Antibody Fv mutations against a DUF2513 domain-containing protein from Pseudomonas

The target is a DUF2513 domain-containing protein from Pseudomonas, and the sequence shown may be one domain of it: MRRDNELIFRVLSCIESGLDPLGSSYSEILQQLEHDYGVSGDCERVGDLQKSLEYQLEVLEDAAFVKKYSAHYDSPDKIFYRLMWSGHEYLDDKRKSCA
The starting binder is an antibody Fv, with heavy-chain residues marked H:, light-chain residues marked L:, and each chain numbered sequentially: VH: QVQLQESGPGLVKPSETLSLTCTVSGGSILENNYYSGWIRQPPGKGLEWIGSIDDNGTTYYNPSLKSRVTISVDTSKNQFSLKMNSMTAADTAVYYCARAKISYISLSSPYKGGHLVYWGQGTLVTVSS VL: QSALTQPPSVSGAPGQRVAISCTGSSAKIGASNYVHWYQQLPRTAPKLLIYGSSRRLSGVPDRFSGSQSGTSASLVITGLQPEDEADYFCQSYDSSLGVWVFGTGTKVTVL

Predicted structure:
Amino acid sequence: MRRDNELIFRVLSCIESGLDPLGSSYSEILQQLEHDYGVSGDCERVGDLQKSLEYQLEVLEDAAFVKKYSAHYDSPDKIFYRLMWSGHEYLDDKRKSCA
Amino acid sequence: QVQLQESGPGLVKPSETLSLTCTVSGGSILENNYYSGWIRQPPGKGLEWIGSIDDNGTTYYNPSLKSRVTISVDTSKNQFSLKMNSMTAADTAVYYCARAKISYISLSSPYKGGHLVYWGQGTLVTVSS
Amino acid sequence: QSALTQPPSVSGAPGQRVAISCTGSSAKIGASNYVHWYQQLPRTAPKLLIYGSSRRLSGVPDRFSGSQSGTSASLVITGLQPEDEADYFCQSYDSSLGVWVFGTGTKVTVL
Repeated sequence: MRRDNELIFRVLSCIESGLDPLGSSYSEILQQLEHDYGVSGDCERVGDLQKSLEYQLEVLEDAAFVKKYSAHYDSPDKIFYRLMWSGHEYLDDKRKSCA
Repeated sequence: QVQLQESGPGLVKPSETLSLTCTVSGGSILENNYYSGWIRQPPGKGLEWIGSIDDNGTTYYNPSLKSRVTISVDTSKNQFSLKMNSMTAADTAVYYCARAKISYISLSSPYKGGHLVYWGQGTLVTVSS
Repeated sequence: QSALTQPPSVSGAPGQRVAISCTGSSAKIGASNYVHWYQQLPRTAPKLLIYGSSRRLSGVPDRFSGSQSGTSASLVITGLQPEDEADYFCQSYDSSLGVWVFGTGTKVTVL
């Protein structure tokens, strides 16, 4: 799989717009992307989106754009991604290019 | 905890200018990715967005009100303000100040949504002679 | 009309399900817009319930849910409680005008 700039922007923007100090849960991010890509209720297309999302989050975590929080015994809905400094700067830079 | 408080006159004569101020406490008006804005609600009616100002100082106004509305910020007092000229009886409403968190949707779109996180208690402004 | 369309009122008995629709043009509700929902109790300011079409604000009961499909959004209240009696407003961004728009408002009555 490759980095997907549009998906990365949507993921980071979703985390940024959240109101929880820890960022956004995996389930919240996936649900928002299902809406954004118009794939809600299509199990195959949701599965493809889910695979791509998991790859982008792994790359973003490795690059320190996001920080992952998870507890040892928590459900998947307790996995959170908080935006790091580099993630904020990425979004700010992309928006200046659009101005 | 962030709190917003409206201040200004409750009674305005027709044709005069309304001037309202919103004081922000428990947080900074300079916080990135927030709009500061004004919403009004005529008694027993729905909500109407008047306008907003973003964290860069850019103003956005309801086109139906744009010709008579000015929104400004005073960062030294942690306040933002509304001025509305040429008031009429139709402008009688509860005026709310609010702050909205900016939300971006796609890389290719410059348009931004926002959700109104913080609201003042509202102040009734009556336009009467 | 610059407002989003909502039913003027809906009602239900305690424990029942009610749904509030919010409709508009594709410029107001579509793939380029999120819909936010506010609750306004009598004589109080509105408060945020749902943002980003389906994201619940911390502290909002899970019986409140939001969704969006096509040019329509919906707020659903399951297990209706007496304290849910209030006015509810949707809100979005009109991409054609570059402005924020509210729905016409829905009064929820608990029977």
Every structure and every binding outcome below is computed by a structure prediction model, not measured, so whether any of these antibodies really binds is unknown.

The first mutant carries H:p.Tyr34Met in CDR-H1, and it is predicted to be neutral, so the baseline stays as it is. In the baseline, H:Tyr34 only grazes target Leu19, which lies in a loop. The methionine has no lasting contact with the target at all. The likely reading is that a side chain with so little to do at the interface can be exchanged at little cost.

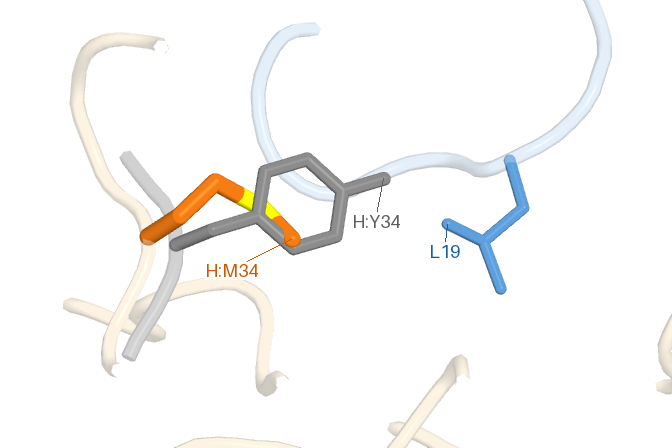
Close-up of H:p.Tyr34Met, with the old side chain in gray, the new one in orange and target Leu19 in blue. These views use one predicted model apiece and draw its polar contacts as dashes; the discussion ignores those that don't recur across predictions.

The next mutant joins one mutation in CDR-H3 to one in CDR-L1: H:p.Tyr104His + L:p.Tyr34Phe. It is expected to be a weaker binder than the baseline and is set aside. In the baseline, H:Tyr104 lies against target Phe9 and Arg95, while L:Tyr34 packs against target Gln32, His35 and Asp36 and hydrogen-bonds to Asp36. The model does not place either new side chain reliably, so new contacts cannot be read. Phenylalanine does lack the hydroxyl that tyrosine has, which may cost the bond to Asp36, but the pair alone cannot say which mutation hurts.

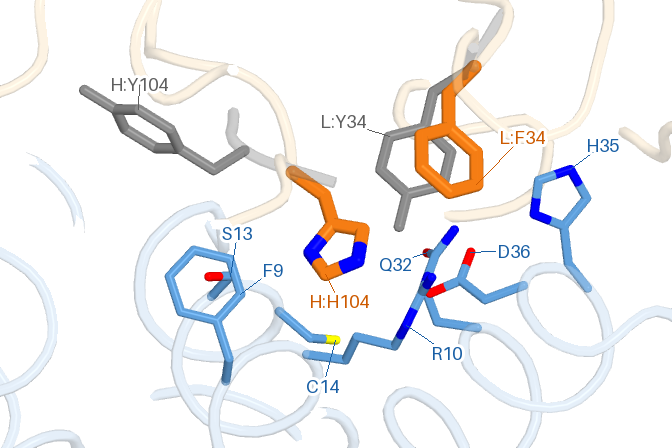
H:p.Tyr104His + L:p.Tyr34Phe laid onto the pose of the earlier design, with target Phe9, Arg10, Ser13, Cys14, Gln32, His35 and Asp36.

L:p.Ser54Val, in CDR-L2, is predicted to be beneficial, and this mutant becomes the new baseline. L:Ser54 has only a glancing contact with target Gln31. L:Val54 packs on target Gln31, Gln32 and His35, and its backbone hydrogen-bonds to Gln31. Some contacts made by H:His115 and L:Tyr51 disappear in the same model, yet the overall prediction still improves. A plausible reason is that valine offers more nonpolar surface than the small, polar serine.

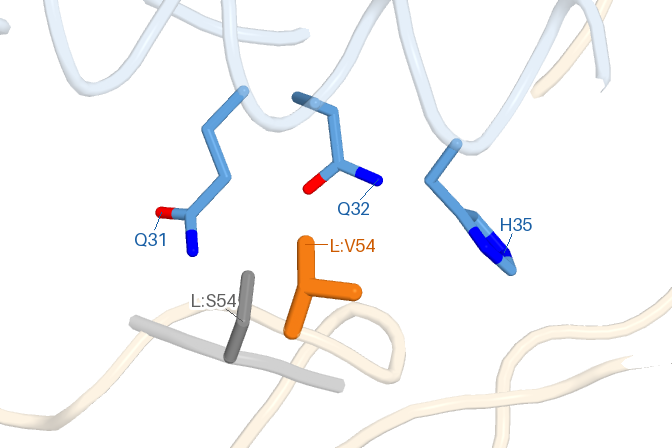
Close-up of L:p.Ser54Val, with target Gln31, Gln32 and His35.

Two CDR-H3 mutations come together in the next mutant, H:p.Ser106Tyr + H:p.Val117Ile. It is strongly disfavored by the calculation, and the baseline keeps L:Val54 without them. H:Ser106 sits lightly near target Glu6, Phe9 and Arg10, and the tyrosine packs on Arg10. H:Val117 packs on target Leu19, and so does the isoleucine. Neither position loses its footing, so the listed contacts do not explain the large drop. Crowding by the much bulkier tyrosine is possible, but the two mutations are not separated.

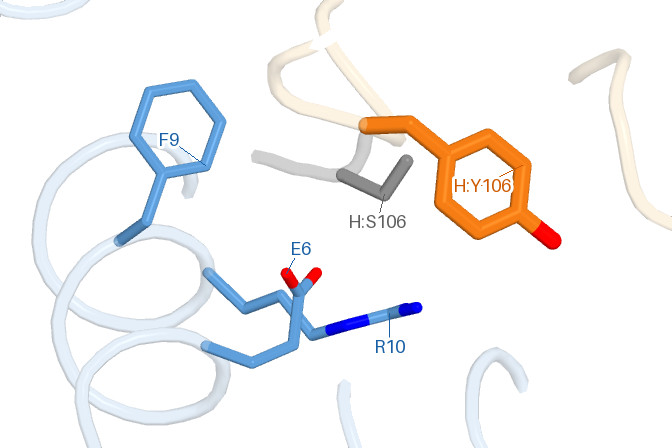
Close-up of H:p.Ser106Tyr, with target Glu6, Phe9 and Arg10.

L:p.Tyr34Gln, in CDR-L1, is expected to hurt, and the baseline is unchanged. The tyrosine packs on target Gln32, His35 and Asp36 and hydrogen-bonds to Asp36, whereas the glutamine just brushes Gln32. The neighboring L:Val54 also loses its backbone bond to target Gln31. A few heavy-chain contacts appear, including one from H:Tyr104 to target Ser13, but they do not rescue the prediction. Glutamine is polar but has no aromatic ring, and the loss of that broad surface probably matters here.

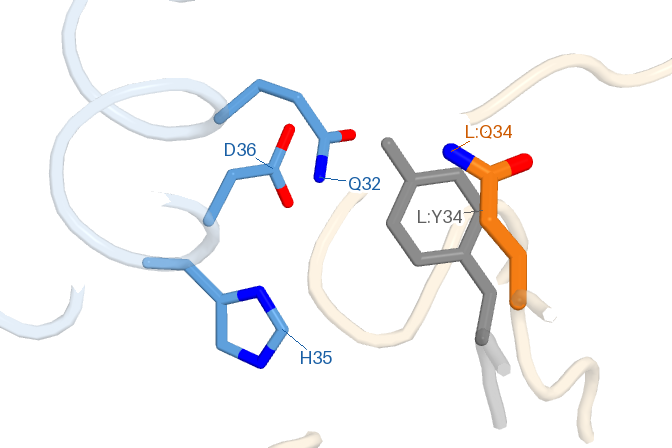
Close-up of L:p.Tyr34Gln, with target Gln32, His35 and Asp36.

With L:p.Gly52Leu, in CDR-L2, the prediction is essentially level with the baseline, which therefore stands. The backbone of L:Gly52 hydrogen-bonds to target Gln32. L:Leu52 keeps that bond and adds side-chain packing on the same residue. Elsewhere L:Tyr34 no longer packs on Gln32, and L:Arg55 loses its hydrogen bond to target Ser17. The added nonpolar contact may simply be offset by these losses.

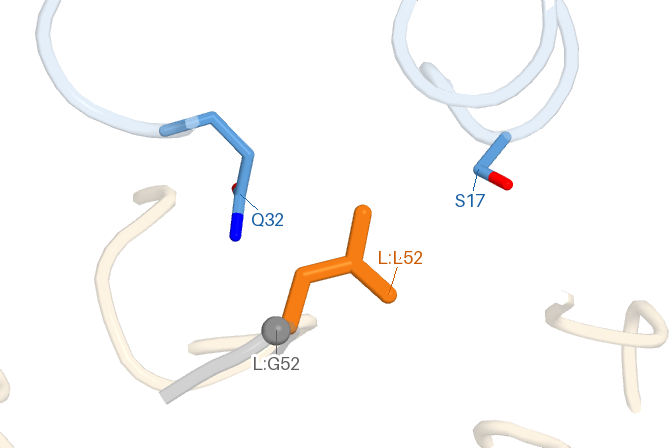
Close-up of L:p.Gly52Leu, with target Ser17 and Gln32.

L:p.Tyr51His, at a framework position beside CDR-L2, makes no real difference in the calculation, and the baseline is retained. L:Tyr51 packs on target Gly18 and Leu19, while the histidine has little more than a touch on target Ser17. In the same model H:Asn33 gains a hydrogen bond to target Arg95, and H:His115 gains one to the backbone of Ser17. Those gains may compensate for the lost packing.

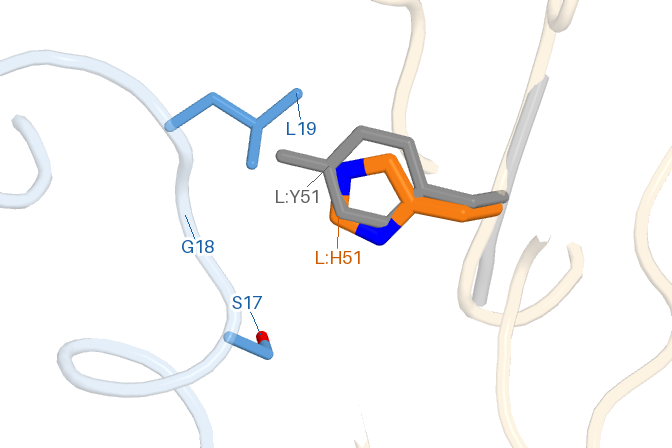
Close-up of L:p.Tyr51His, with target Ser17, Gly18 and Leu19.

H:p.Tyr104His, in CDR-H3, now appears on its own, and it is predicted to be neutral, leaving the baseline in place. Like the tyrosine, H:His104 packs on target Phe9 and Arg95. Both side chains are aromatic, which may be why the swap is tolerated. The result hints that L:p.Tyr34Phe carried much of the cost in the earlier pair, although that pair was built on a different baseline.

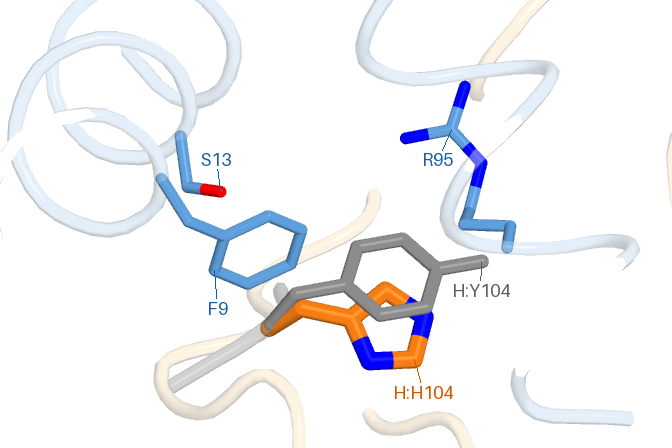
Close-up of H:p.Tyr104His, with target Phe9, Ser13 and Arg95.

The mutant H:p.Val117Trp, near the end of CDR-H3, is neither favored nor disfavored, so valine remains in the baseline. Valine and tryptophan both pack on target Leu19. With tryptophan, H:His115 and L:Tyr51 gain contacts near that residue, but L:Arg55 loses its hydrogen bond to target Ser17. A larger nonpolar side chain seems to be accepted here without bringing an advantage.

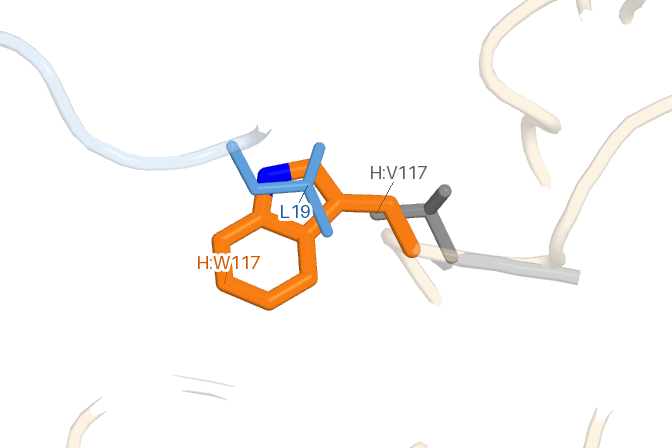
Close-up of H:p.Val117Trp, with target Leu19.

H:p.Asn33Asp + H:p.Pro110Leu, in CDR-H1 and CDR-H3, is predicted to be deleterious, and neither mutation is carried forward. H:Asn33 hydrogen-bonds to target Glu16. H:Asp33 forms a salt bridge with target Arg95 but also puts a negative charge close to the negative Glu16. H:Pro110 packs on target Cys98, and the leucine has no steady partner. Charge repulsion and lost packing could each contribute, and this mutant cannot divide the cost between them.

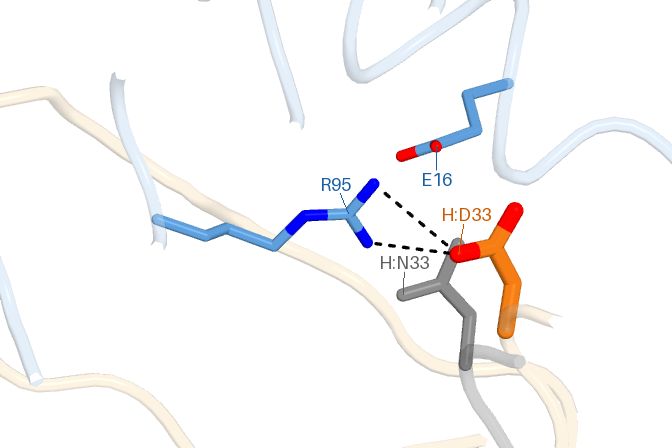
Close-up of H:p.Asn33Asp, with target Glu16 and Arg95.

L:p.Tyr51Arg returns to the framework position beside CDR-L2 and is expected to be a weaker binder, so L:Tyr51 stays. The tyrosine packs on target Gly18 and Leu19. The arginine still packs on Leu19, and its side chain hydrogen-bonds to the backbone of target Ser17. On contacts alone this looks like a fair exchange, so they do not account for the result. One possibility is that a long, charged side chain suits the nonpolar Leu19 poorly.

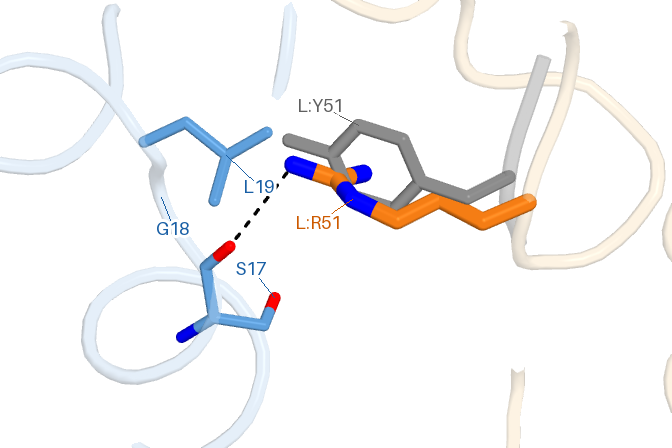
Close-up of L:p.Tyr51Arg, with target Ser17, Gly18 and Leu19.

H:p.His115Met, in CDR-H3, is favored by the calculation, and the baseline now holds H:Met115 together with L:Val54. H:His115 has only slight contact with target Ser17 and Leu19, whereas the methionine packs on both. L:Tyr51 also gains a hydrogen bond to the backbone of Leu19. The light chain gives up a few contacts, among them the backbone bond from L:Val54 to target Gln31. Methionine's flexible, nonpolar side chain is probably a better match for Leu19 than the more polar histidine.

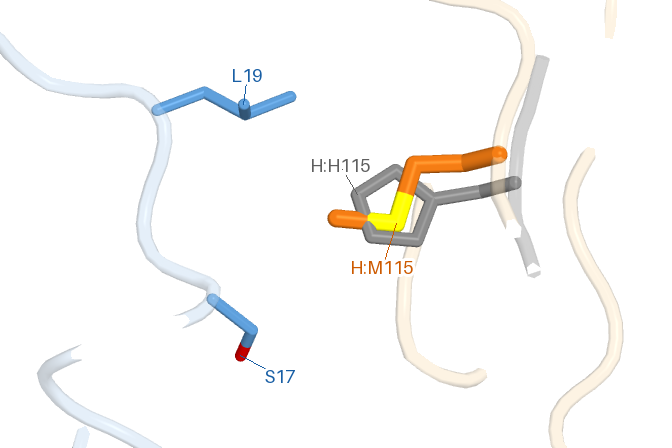
Close-up of H:p.His115Met, with target Ser17 and Leu19.

The following mutant, H:p.Tyr104Val + L:p.Arg55Asn, changes CDR-H3 and CDR-L2 at once. The calculation rates it far below the baseline, which is kept. H:Tyr104 packs on target Phe9 and Arg95. L:Arg55 hydrogen-bonds to the backbone of target Cys14 and to Ser24, forms a salt bridge with Glu28 and packs on Gln32. The modelled positions of both replacements are too uncertain to interpret. Asparagine is shorter and uncharged, so it cannot form that salt bridge, but valine also removes an aromatic ring, and the shares stay unknown.

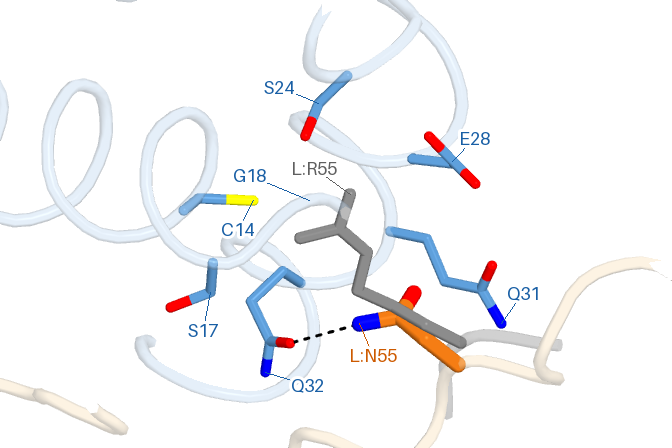
Close-up of L:p.Arg55Asn, with target Cys14, Ser17, Gly18, Ser24, Glu28, Gln31 and Gln32.

L:p.Ser53Thr + L:p.Leu57Val, both in CDR-L2, is predicted to be beneficial, and both mutations enter the baseline. L:Thr53 packs on target His35, as the serine does. L:Leu57 packs on target Leu19, while the smaller valine makes only marginal contact. The contacts therefore do not explain the gain, and nothing here shows which mutation supplies it.

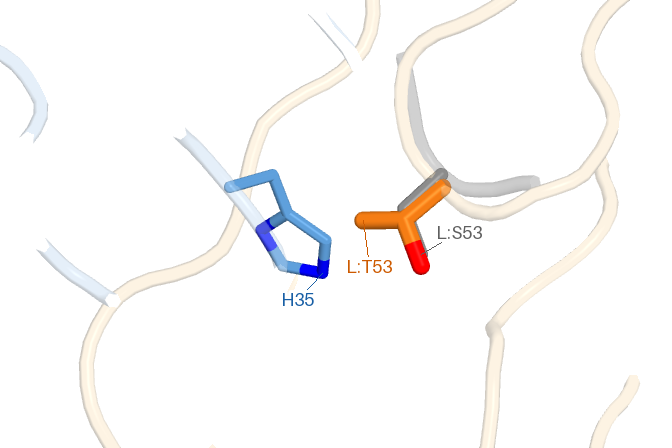
Close-up of L:p.Ser53Thr, with target His35.

H:p.Lys101Thr, in CDR-H3, is predicted to be highly deleterious, and the baseline keeps its lysine. The side chain of H:Lys101 hydrogen-bonds to the backbone of target Glu16 and Gly18, and it packs on Ser17. The threonine cannot be placed with any confidence. It is shorter and lacks the positive charge, so it probably cannot replace the lysine's reach.

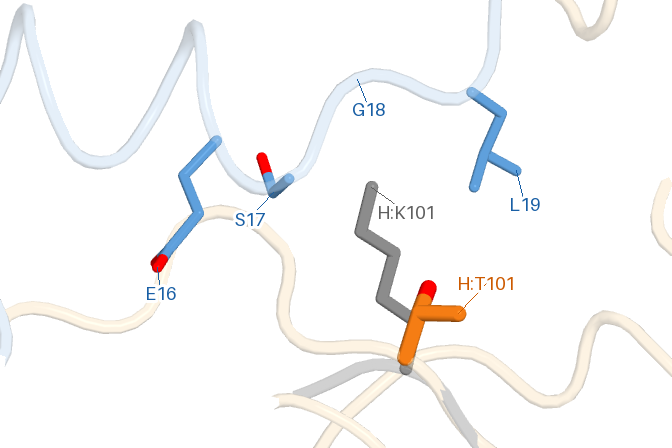
H:p.Lys101Thr laid onto the pose of the earlier design, with target Glu16, Ser17, Gly18 and Leu19.

H:p.Asp55Glu, in CDR-H2, leaves the prediction about where it was, and the baseline does not change. Neither acid has a steady contact with the target. The mutation keeps the negative charge and adds only a little length, in keeping with a neutral result.

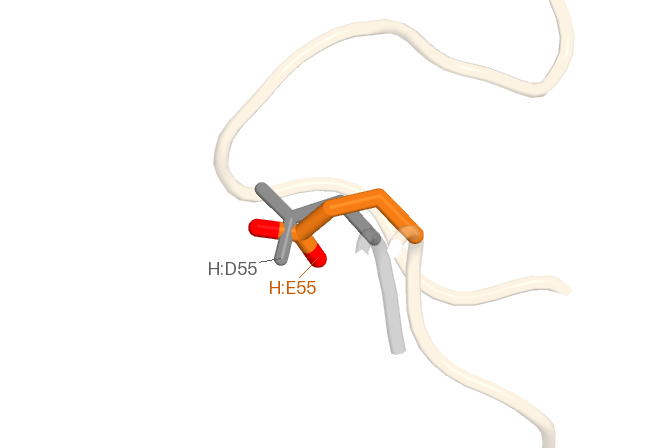
Close-up of H:p.Asp55Glu, with no target residue close enough to be drawn.

L:p.Val99Ala, in CDR-L3, is likewise expected neither to help nor to hurt, and valine stays. Neither side chain has a steady contact with the target, so trimming this one removes nothing visible from the interface.

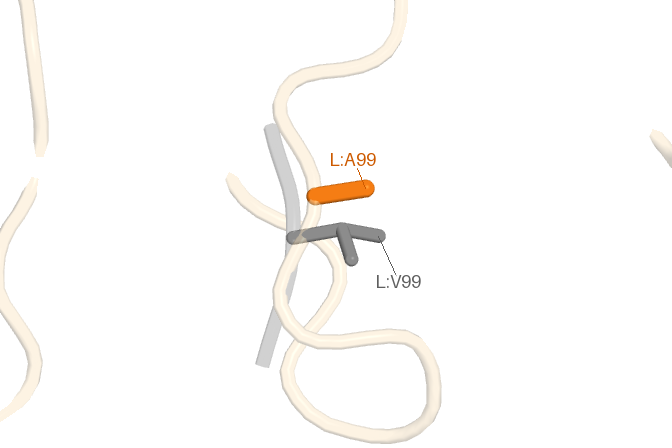
Close-up of L:p.Val99Ala, with no target residue close enough to be drawn.

The best design overall is thus the baseline with L:p.Ser54Val, H:p.His115Met, L:p.Ser53Thr and L:p.Leu57Val. It is predicted to be a far stronger binder than the start, though confidence in its modelled interface is only moderate: VH: QVQLQESGPGLVKPSETLSLTCTVSGGSILENNYYSGWIRQPPGKGLEWIGSIDDNGTTYYNPSLKSRVTISVDTSKNQFSLKMNSMTAADTAVYYCARAKISYISLSSPYKGGMLVYWGQGTLVTVSS VL: QSALTQPPSVSGAPGQRVAISCTGSSAKIGASNYVHWYQQLPRTAPKLLIYGTVRRVSGVPDRFSGSQSGTSASLVITGLQPEDEADYFCQSYDSSLGVWVFGTGTKVTVL

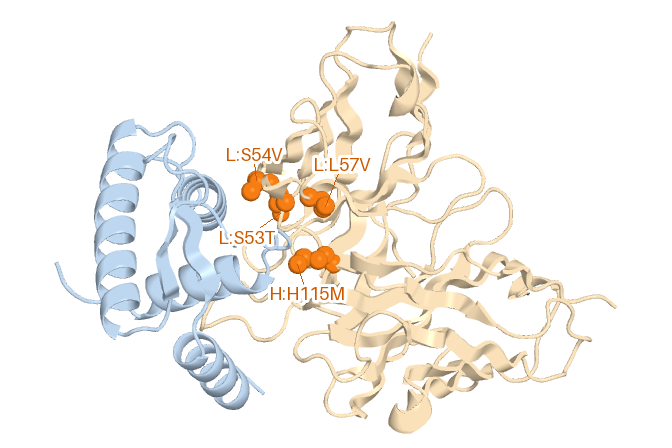
The whole final complex, with the target in pale blue, the binder in pale orange and the side chains that differ from the start as orange spheres.

For this target, the predictions favor a binder that combines nonpolar packing with a few well-placed polar anchors. Around target Leu19, H:115 benefits from a flexible nonpolar side chain, and H:117 can stay a valine, since tryptophan brings no gain. At L:51, tyrosine is a sound choice: histidine is tolerated, but arginine is disfavored. Beside target Gln31, Gln32 and His35, L:54 does better with valine than with serine. L:34 should stay tyrosine, since glutamine is predicted to hurt and phenylalanine appears only in a losing pair.

The clearest polar anchor is H:Lys101, whose loss alone is very costly in the calculation. L:Arg55 is worth keeping for its bonds to target Cys14 and Ser24, though its loss was seen only alongside that of H:Tyr104. H:104 appears to want an aromatic side chain, as histidine is tolerated there. Near target Glu16, an added negative charge at H:33 is best avoided, with the caution that it was tried only together with the loss of H:Pro110. A tyrosine at H:106 is also a risk, again known only from a pair. H:34, H:55 and L:99 matter little in the changes tried, so new mutations are better spent where the binder meets the target.